Side-chain changes in a minibinder against a putative bacterial pre-16S rRNA nuclease

The site on this putative pre-16S rRNA nuclease poses a mixed chemical problem: its helices, strands and loops place greasy side chains beside charged and polar ones. A partner must cover the former without stranding the latter away from water. The binder is a helical protein of 77 residues. All structures and binding effects described here are computed, not measured in a laboratory.

Target sequence: MAKIIGLDLGSKTCGIAISDALQMIARALTTVRFESDDYEACLQEVLKILQEQKVKEVVLGLPKHMNGDIGVRGQISIDFSKMLEEHGIQVKLWDERLTTVSAERLLIQGDVSRKKRKKIIDQMAAVQILQSYLDHKGGGF

Starting binder: QRYRRFSREDRRDLFGIMLFAQFIIEEKDEDSKEFDLRLLRKLLRKRGVPESAFRKIRRAIREGDAEALTEAFAEIL

Here is the predicted structure of the unmutated complex.
Amino acid sequence: MAKIIGLDLGSKTCGIAISDALQMIARALTTVRFESDDYEACLQEVLKILQEQKVKEVVLGLPKHMNGDIGVRGQISIDFSKMLEEHGIQVKLWDERLTTVSAERLLIQGDVSRKKRKKIIDQMAAVQILQSYLDHKGGGF
Amino acid sequence: QRYRRFSREDRRDLFGIMLFAQFIIEEKDEDSKEFDLRLLRKLLRKRGVPESAFRKIRRAIREGDAEALTEAFAEIL
Repeated sequence: MAKIIGLDLGSKTCGIAISDALQMIARALTTVRFESDDYEACLQEVLKILQEQKVKEVVLGLPKHMNGDIGVRGQISIDFSKMLEEHGIQVKLWDERLTTVSAERLLIQGDVSRKKRKKIIDQMAAVQILQSYLDHKGGGF
Repeated sequence: QRYRRFSREDRRDLFGIMLFAQFIIEEKDEDSKEFDLRLLRKLLRKRGVPESAFRKIRRAIREGDAEALTEAFAEIL
């Protein structure tokens, strides 16, 4: 199977995760940094990584408000998905609300401090997005 | 080994542990890393993961080897 890349697109950074060749486990790959809101620069860096890793399928996090509405961040992600698709990349937009609950409860059980839990969830967002997608494909939660 | 297969619920717990382990590999402060390895060990033991599996995970983290880390977790799953 081909590897899949997961993206957590922010205004100054894009977190990148990658799957194994069997599409079972996501891991952190790198973080792209760019000038605030310069999504063309972000795109060029992401395309370079996709070519290097020989990946044509991307899972892109789609932030939504809790009521399900797509806000400004969500629209930016949708627009970025179209930019990627223009370069022949298959993009799956993935609802970010689906990814975090189980991990936080486990970290609480492990006595990981609240500050560190927030840090983990924020820094590993791309991994969480990609892993949630992979688990959904493999039979769901 | 007889403990490498987990239920679907236990697999979801191991995802959270894997996420924590990946965070630890990226920590820059060695004292924080070593402290968090002790917490990671506790989480793994609570799920019945053998000490030998933890030692493989710890080695991967200390060496900064993300692929070895995922392989060690794959052996548990």

Each step alters the best design so far and is compared with it. Changes are always in the binder, and target residues are marked as such.

Step 1 changes glutamine 22 to tyrosine, and the predicted hold on the target is looser. From helix 1, Gln22 hydrogen-bonds to the backbone of target Ala26 and Ala28. Tyrosine still lies against target Arg27 but forms neither bond, which probably outweighs the contacts gained elsewhere.

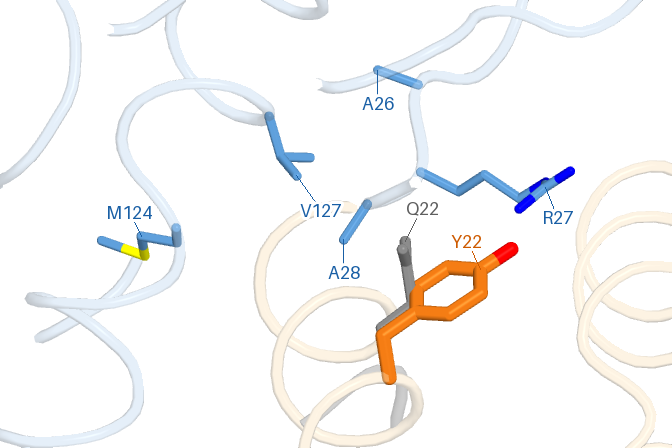
Glutamine 22 to tyrosine near target Ala26, Arg27 and Ala28, with the old side chain gray, the new one orange and target residues blue. Throughout, dashed lines are the polar contacts of just the one model drawn; the text counts only contacts that most of the models share.

The variant in step 2, arginine 8 to asparagine, is expected to bind about as well as the best design so far. Arg8 in helix 1 only grazes target Gly140, and asparagine only grazes target Phe141, so little seems at stake. Arginine stays.

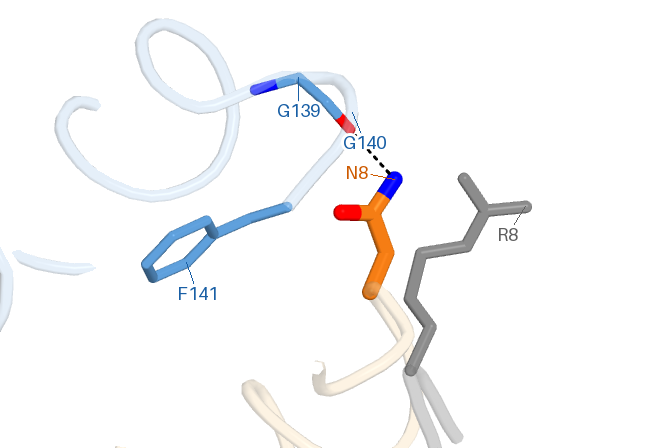
Arginine 8 to asparagine near target Gly139, Gly140 and Phe141.

With isoleucine 17 to leucine, phenylalanine 20 to leucine and glutamate 26 to isoleucine, all in helix 1, step 3 shows essentially no change in predicted affinity. Position 17 still meets target Leu106. Leu20 gives up nearly all of the ring's packing against target Leu107, Val112 and Ile120, and helix 2 loses contacts, while Ile26 settles against target Gln123 and Met124. Gains and losses may cancel, and the set is not kept.

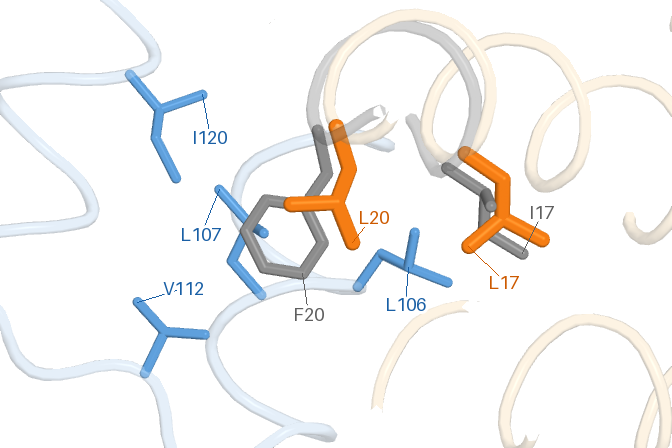
Phenylalanine 20 to leucine and isoleucine 17 to leucine near target Leu106, Leu107, Val112 and Ile120.

When glutamate 27 to arginine is introduced in step 4, modelled binding is weakened. A salt bridge from this loop position to target Lys116 gives way to two neighbouring positive charges. Their repulsion may also explain why Leu19, Phe20 and Phe23 lose some packing.

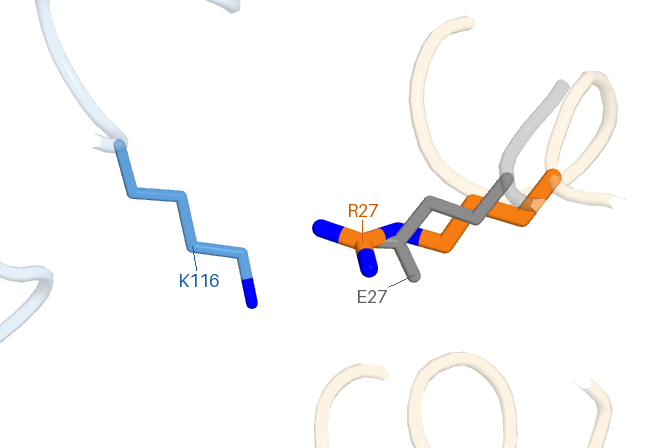
Glutamate 27 to arginine beside target Lys116.

Following phenylalanine 20 to lysine in step 5, predicted binding is greatly reduced. The complex can no longer be modelled with confidence, so no new contacts can be assigned. Placing a charge among target Leu107, Val112 and Ile120 is probably costly in a way that the nonpolar leucine is not.

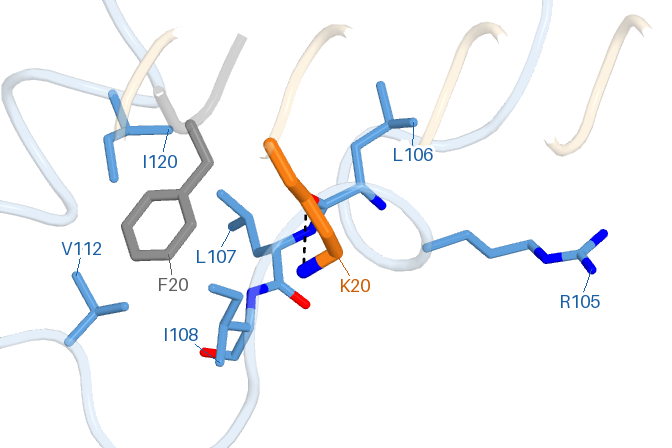
Phenylalanine 20 to lysine near target Leu107, Val112 and Ile120.

Step 6 combines arginine 11 to alanine, aspartate 36 to asparagine and leucine 39 to isoleucine; the expected hold is looser. Arg11 has no stable contact beforehand, whereas in helix 2 Asp36 pairs with target Lys116 and Leu39 rests on target Val112. The variant's placement is uncertain. Neutralizing the aspartate is a plausible cause, but no single change can be blamed.

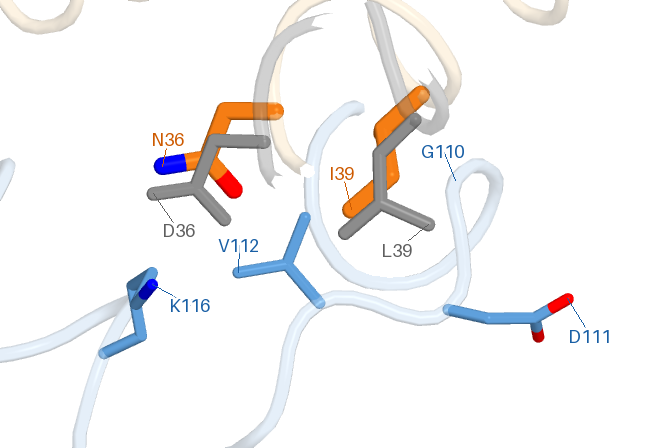
Leucine 39 to isoleucine and aspartate 36 to asparagine near target Val112 and Lys116.

The serine 32 to glutamate variant of step 7 is predicted to bind more avidly, and it becomes the best design so far. Neither side chain at this helix 2 position makes a lasting target contact here, so the contacts leave the gain unexplained. Added negative charge may suit the target's nearby lysines.

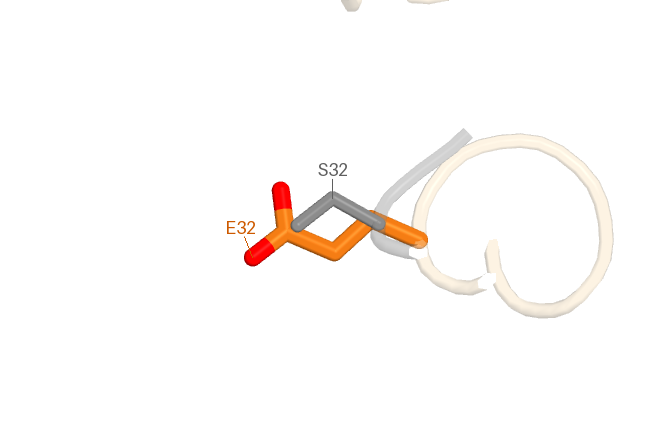
Serine 32 to glutamate, with no target residue close enough to be drawn.

In step 8, the binder carrying alanine 74 to isoleucine shows a gain in predicted affinity and is carried forward. Alanine in helix 4 hardly reaches target Ile25, while isoleucine lies against target Asp20, Met24 and Ile25. The larger side chain probably buries more nonpolar surface, although Leu19 and Phe23 give up a little packing.

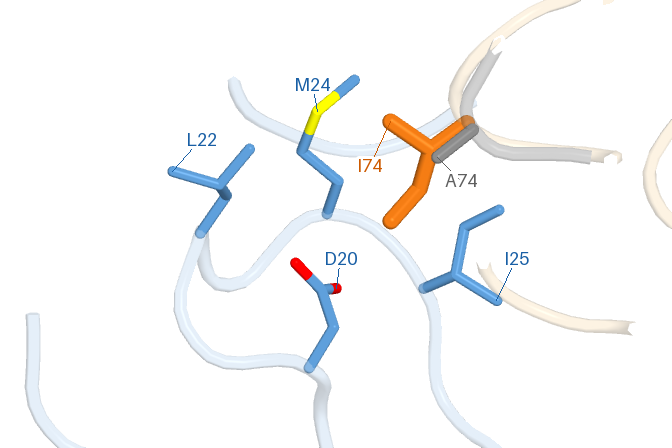
Alanine 74 to isoleucine near target Asp20, Met24 and Ile25.

Introducing phenylalanine 15 to lysine in step 9 weakens computed binding. The ring in helix 1 lies against target Gln128, Gln131 and Phe141. Lysine gains a salt bridge to target Asp135 but leaves target Gln128, and binder Leu14 and Met18 lose target Phe141. An exposed ion pair seems poor compensation for this nonpolar cluster.

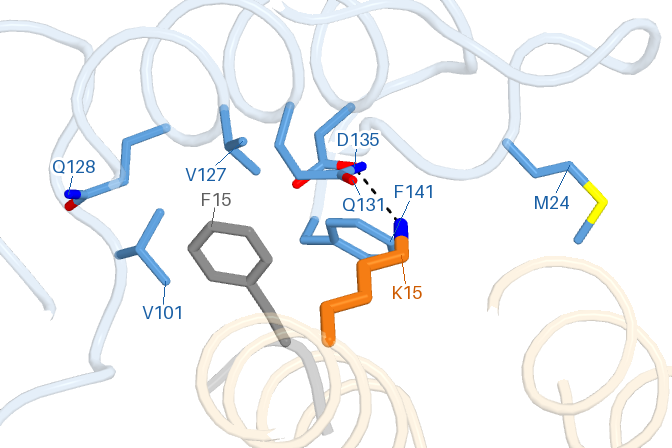
Phenylalanine 15 to lysine near target Gln128, Gln131, Asp135 and Phe141.

After phenylalanine 23 to tyrosine in step 10, predicted binding is about the same, and the change is not adopted. Either ring, on helix 1, lies against target Lys116, Lys119 and Ile120, and the hydroxyl finds no new partner.

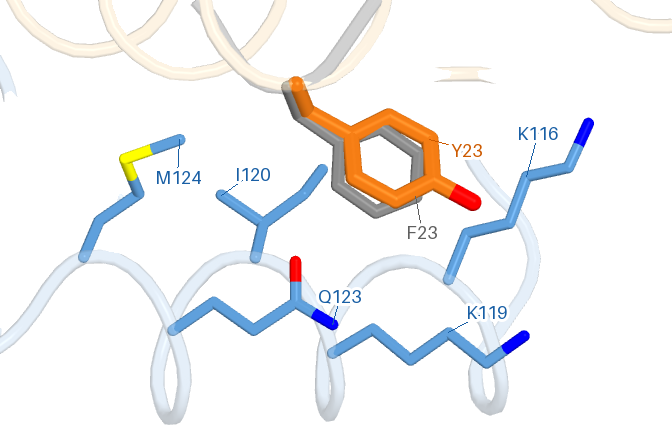
Phenylalanine 23 to tyrosine near target Lys116, Lys119 and Ile120.

Step 11 joins aspartate 13 to glutamine, phenylalanine 23 to tyrosine and leucine 43 to methionine; the modelled hold is tighter, and all three are kept. Gln13 in helix 1 stays on target Leu106 but loses the aspartate's salt bridge to target Arg105. Tyr23 keeps the same neighbours, as does Met43 in helix 2, against target Leu106 and Gly110. Elsewhere, Arg4 gains a hydrogen bond to the backbone of target Gly139, while Arg47 loses one to target Gln109. Tyrosine alone makes little predicted difference, which points to the other changes or the combination, but the contacts offer no clear cause.

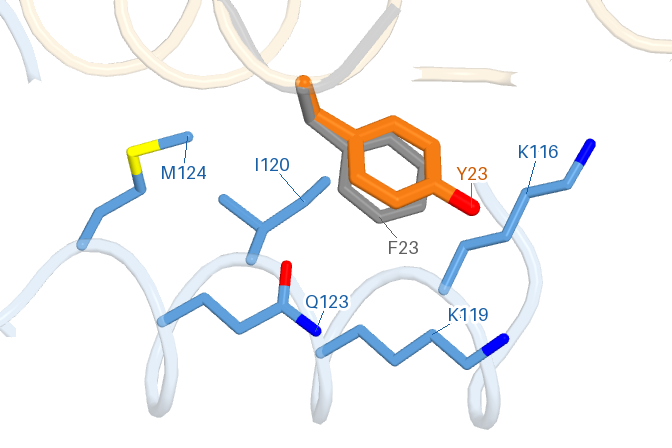
Phenylalanine 23 to tyrosine beside target Lys116, Lys119, Ile120 and Gln123.

The step 12 variant, with glycine 16 to alanine, lysine 46 to arginine and threonine 70 to valine, is predicted to bind less avidly. Ala16 presses on target Ala103 and Leu106, which glycine only brushes. Arg46 just reaches target Gln109, and Val70 adds target Arg27 to its contact with target Ile25. However, Arg4 and Leu77 lose target Gly139 and Gly140, respectively. The added methyl at position 16 may nudge helix 1, though its effect is not isolated.

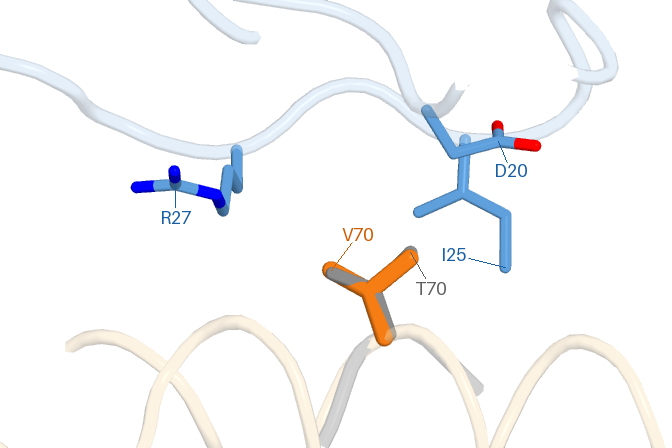
Threonine 70 to valine near target Asp20, Ile25 and Arg27.

In step 13, phenylalanine 15 to tyrosine brings a large loss of predicted affinity. Tyrosine keeps target Gln131 and reaches target Asp135 but leaves target Gln128 and Phe141. Binder Arg11, Leu14 and Met18 also lose target Phe141. As with lysine, a polar tip appears to disrupt the cluster around the target's last residue, so aromatic character alone is not enough.

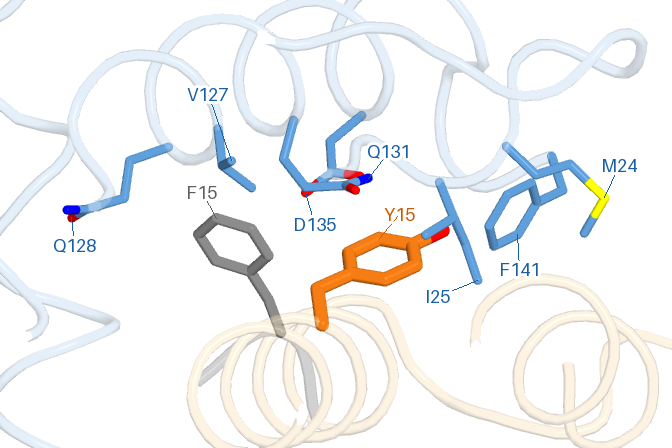
Phenylalanine 15 to tyrosine near target Gln128, Gln131, Asp135 and Phe141.

When glycine 16 to alanine, threonine 70 to valine and alanine 72 to leucine are introduced in step 14, modelled binding is greatly weakened. Ala16 and Val70 behave as in step 12, and position 72 in helix 4 stays clear of the target. Despite new packing elsewhere, Arg4 and Leu77 again lose contacts. The shared pair of changes falls under suspicion, but the contacts do not account for the steeper drop.

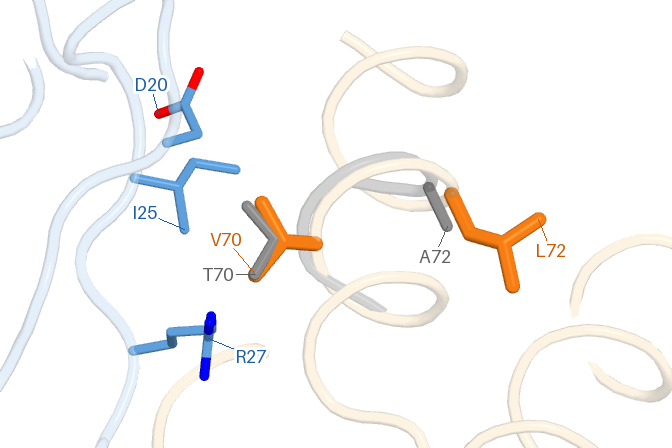
Threonine 70 to valine and alanine 72 to leucine, with target Asp20, Ile25 and Arg27.

Following leucine 19 to valine in step 15, expected binding is reduced. From helix 1, leucine spans target Met124, Val127 and Gln128. Valine keeps only target Met124 and picks up target Ala103, suggesting that it is too short to fill the space.

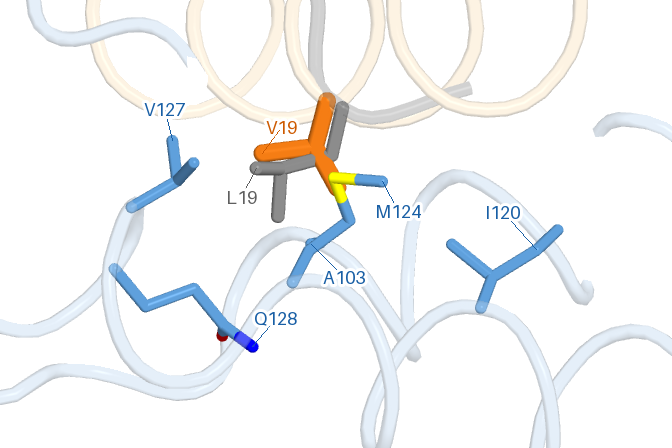
Leucine 19 to valine near target Ala103, Met124, Val127 and Gln128.

Step 16 tries phenylalanine 15 to lysine on the updated design, and the predicted hold is looser. Lysine again pairs with target Asp135, now shedding all of the ring's packing, and Leu14 and Met18 again lose target Phe141. This supports the reading of step 9.

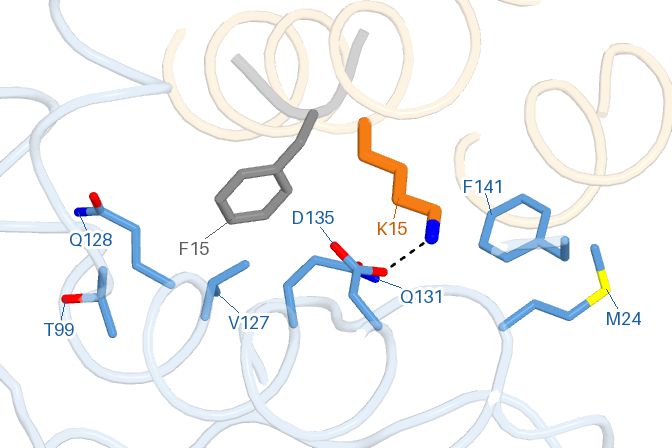
Phenylalanine 15 to lysine beside target Gln131, Asp135 and Phe141.

The arginine 62 to glutamate variant of step 17 is expected to bind about as well as the best design so far, and it is not kept. Neither residue at this helix 3 position engages the target, which probably explains why reversing the charge matters little.

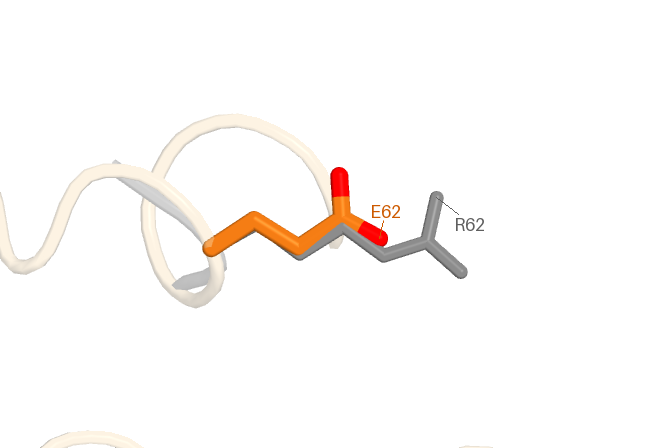
Arginine 62 to glutamate, with no target residue near enough to be drawn.

The overall best design comes from step 11 and carries Gln13, Tyr23, Glu32, Met43 and Ile74. It is predicted to bind far better than the start, with a confidently modelled interface in which Glu32 now pairs with target Lys116.

Final binder: QRYRRFSREDRRQLFGIMLFAQYIIEEKDEDEKEFDLRLLRKMLRKRGVPESAFRKIRRAIREGDAEALTEAFIEIL

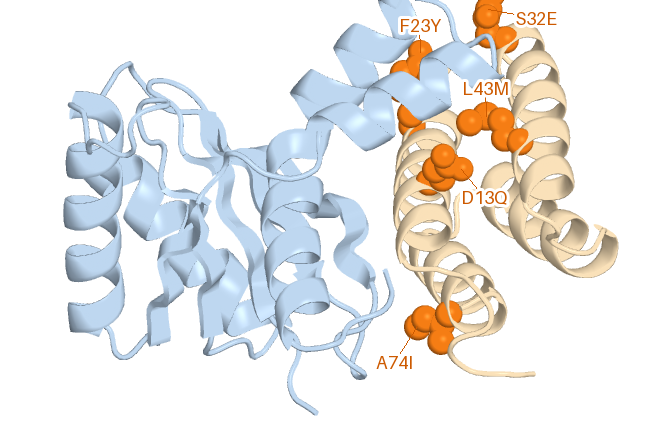
The whole final complex, with the target pale blue, the binder pale orange and side chains that differ from the start as orange spheres.

For this target, the predictions favor an interface carried mainly by helix 1: phenylalanine at position 15 against target Phe141, leucine at 19 against target Met124 and Val127, a nonpolar side chain at 20, and glutamine at 22 to bond with the target's backbone. Either phenylalanine or tyrosine serves at 23. They also favor isoleucine at 74 over target Met24 and Ile25, and acidic residues around target Lys116, at 27, 32 and, less certainly, 36. They count against a polar tip at 15, valine at 19, positive charge at 20 or 27, tyrosine at 22, and probably alanine at 16 together with valine at 70.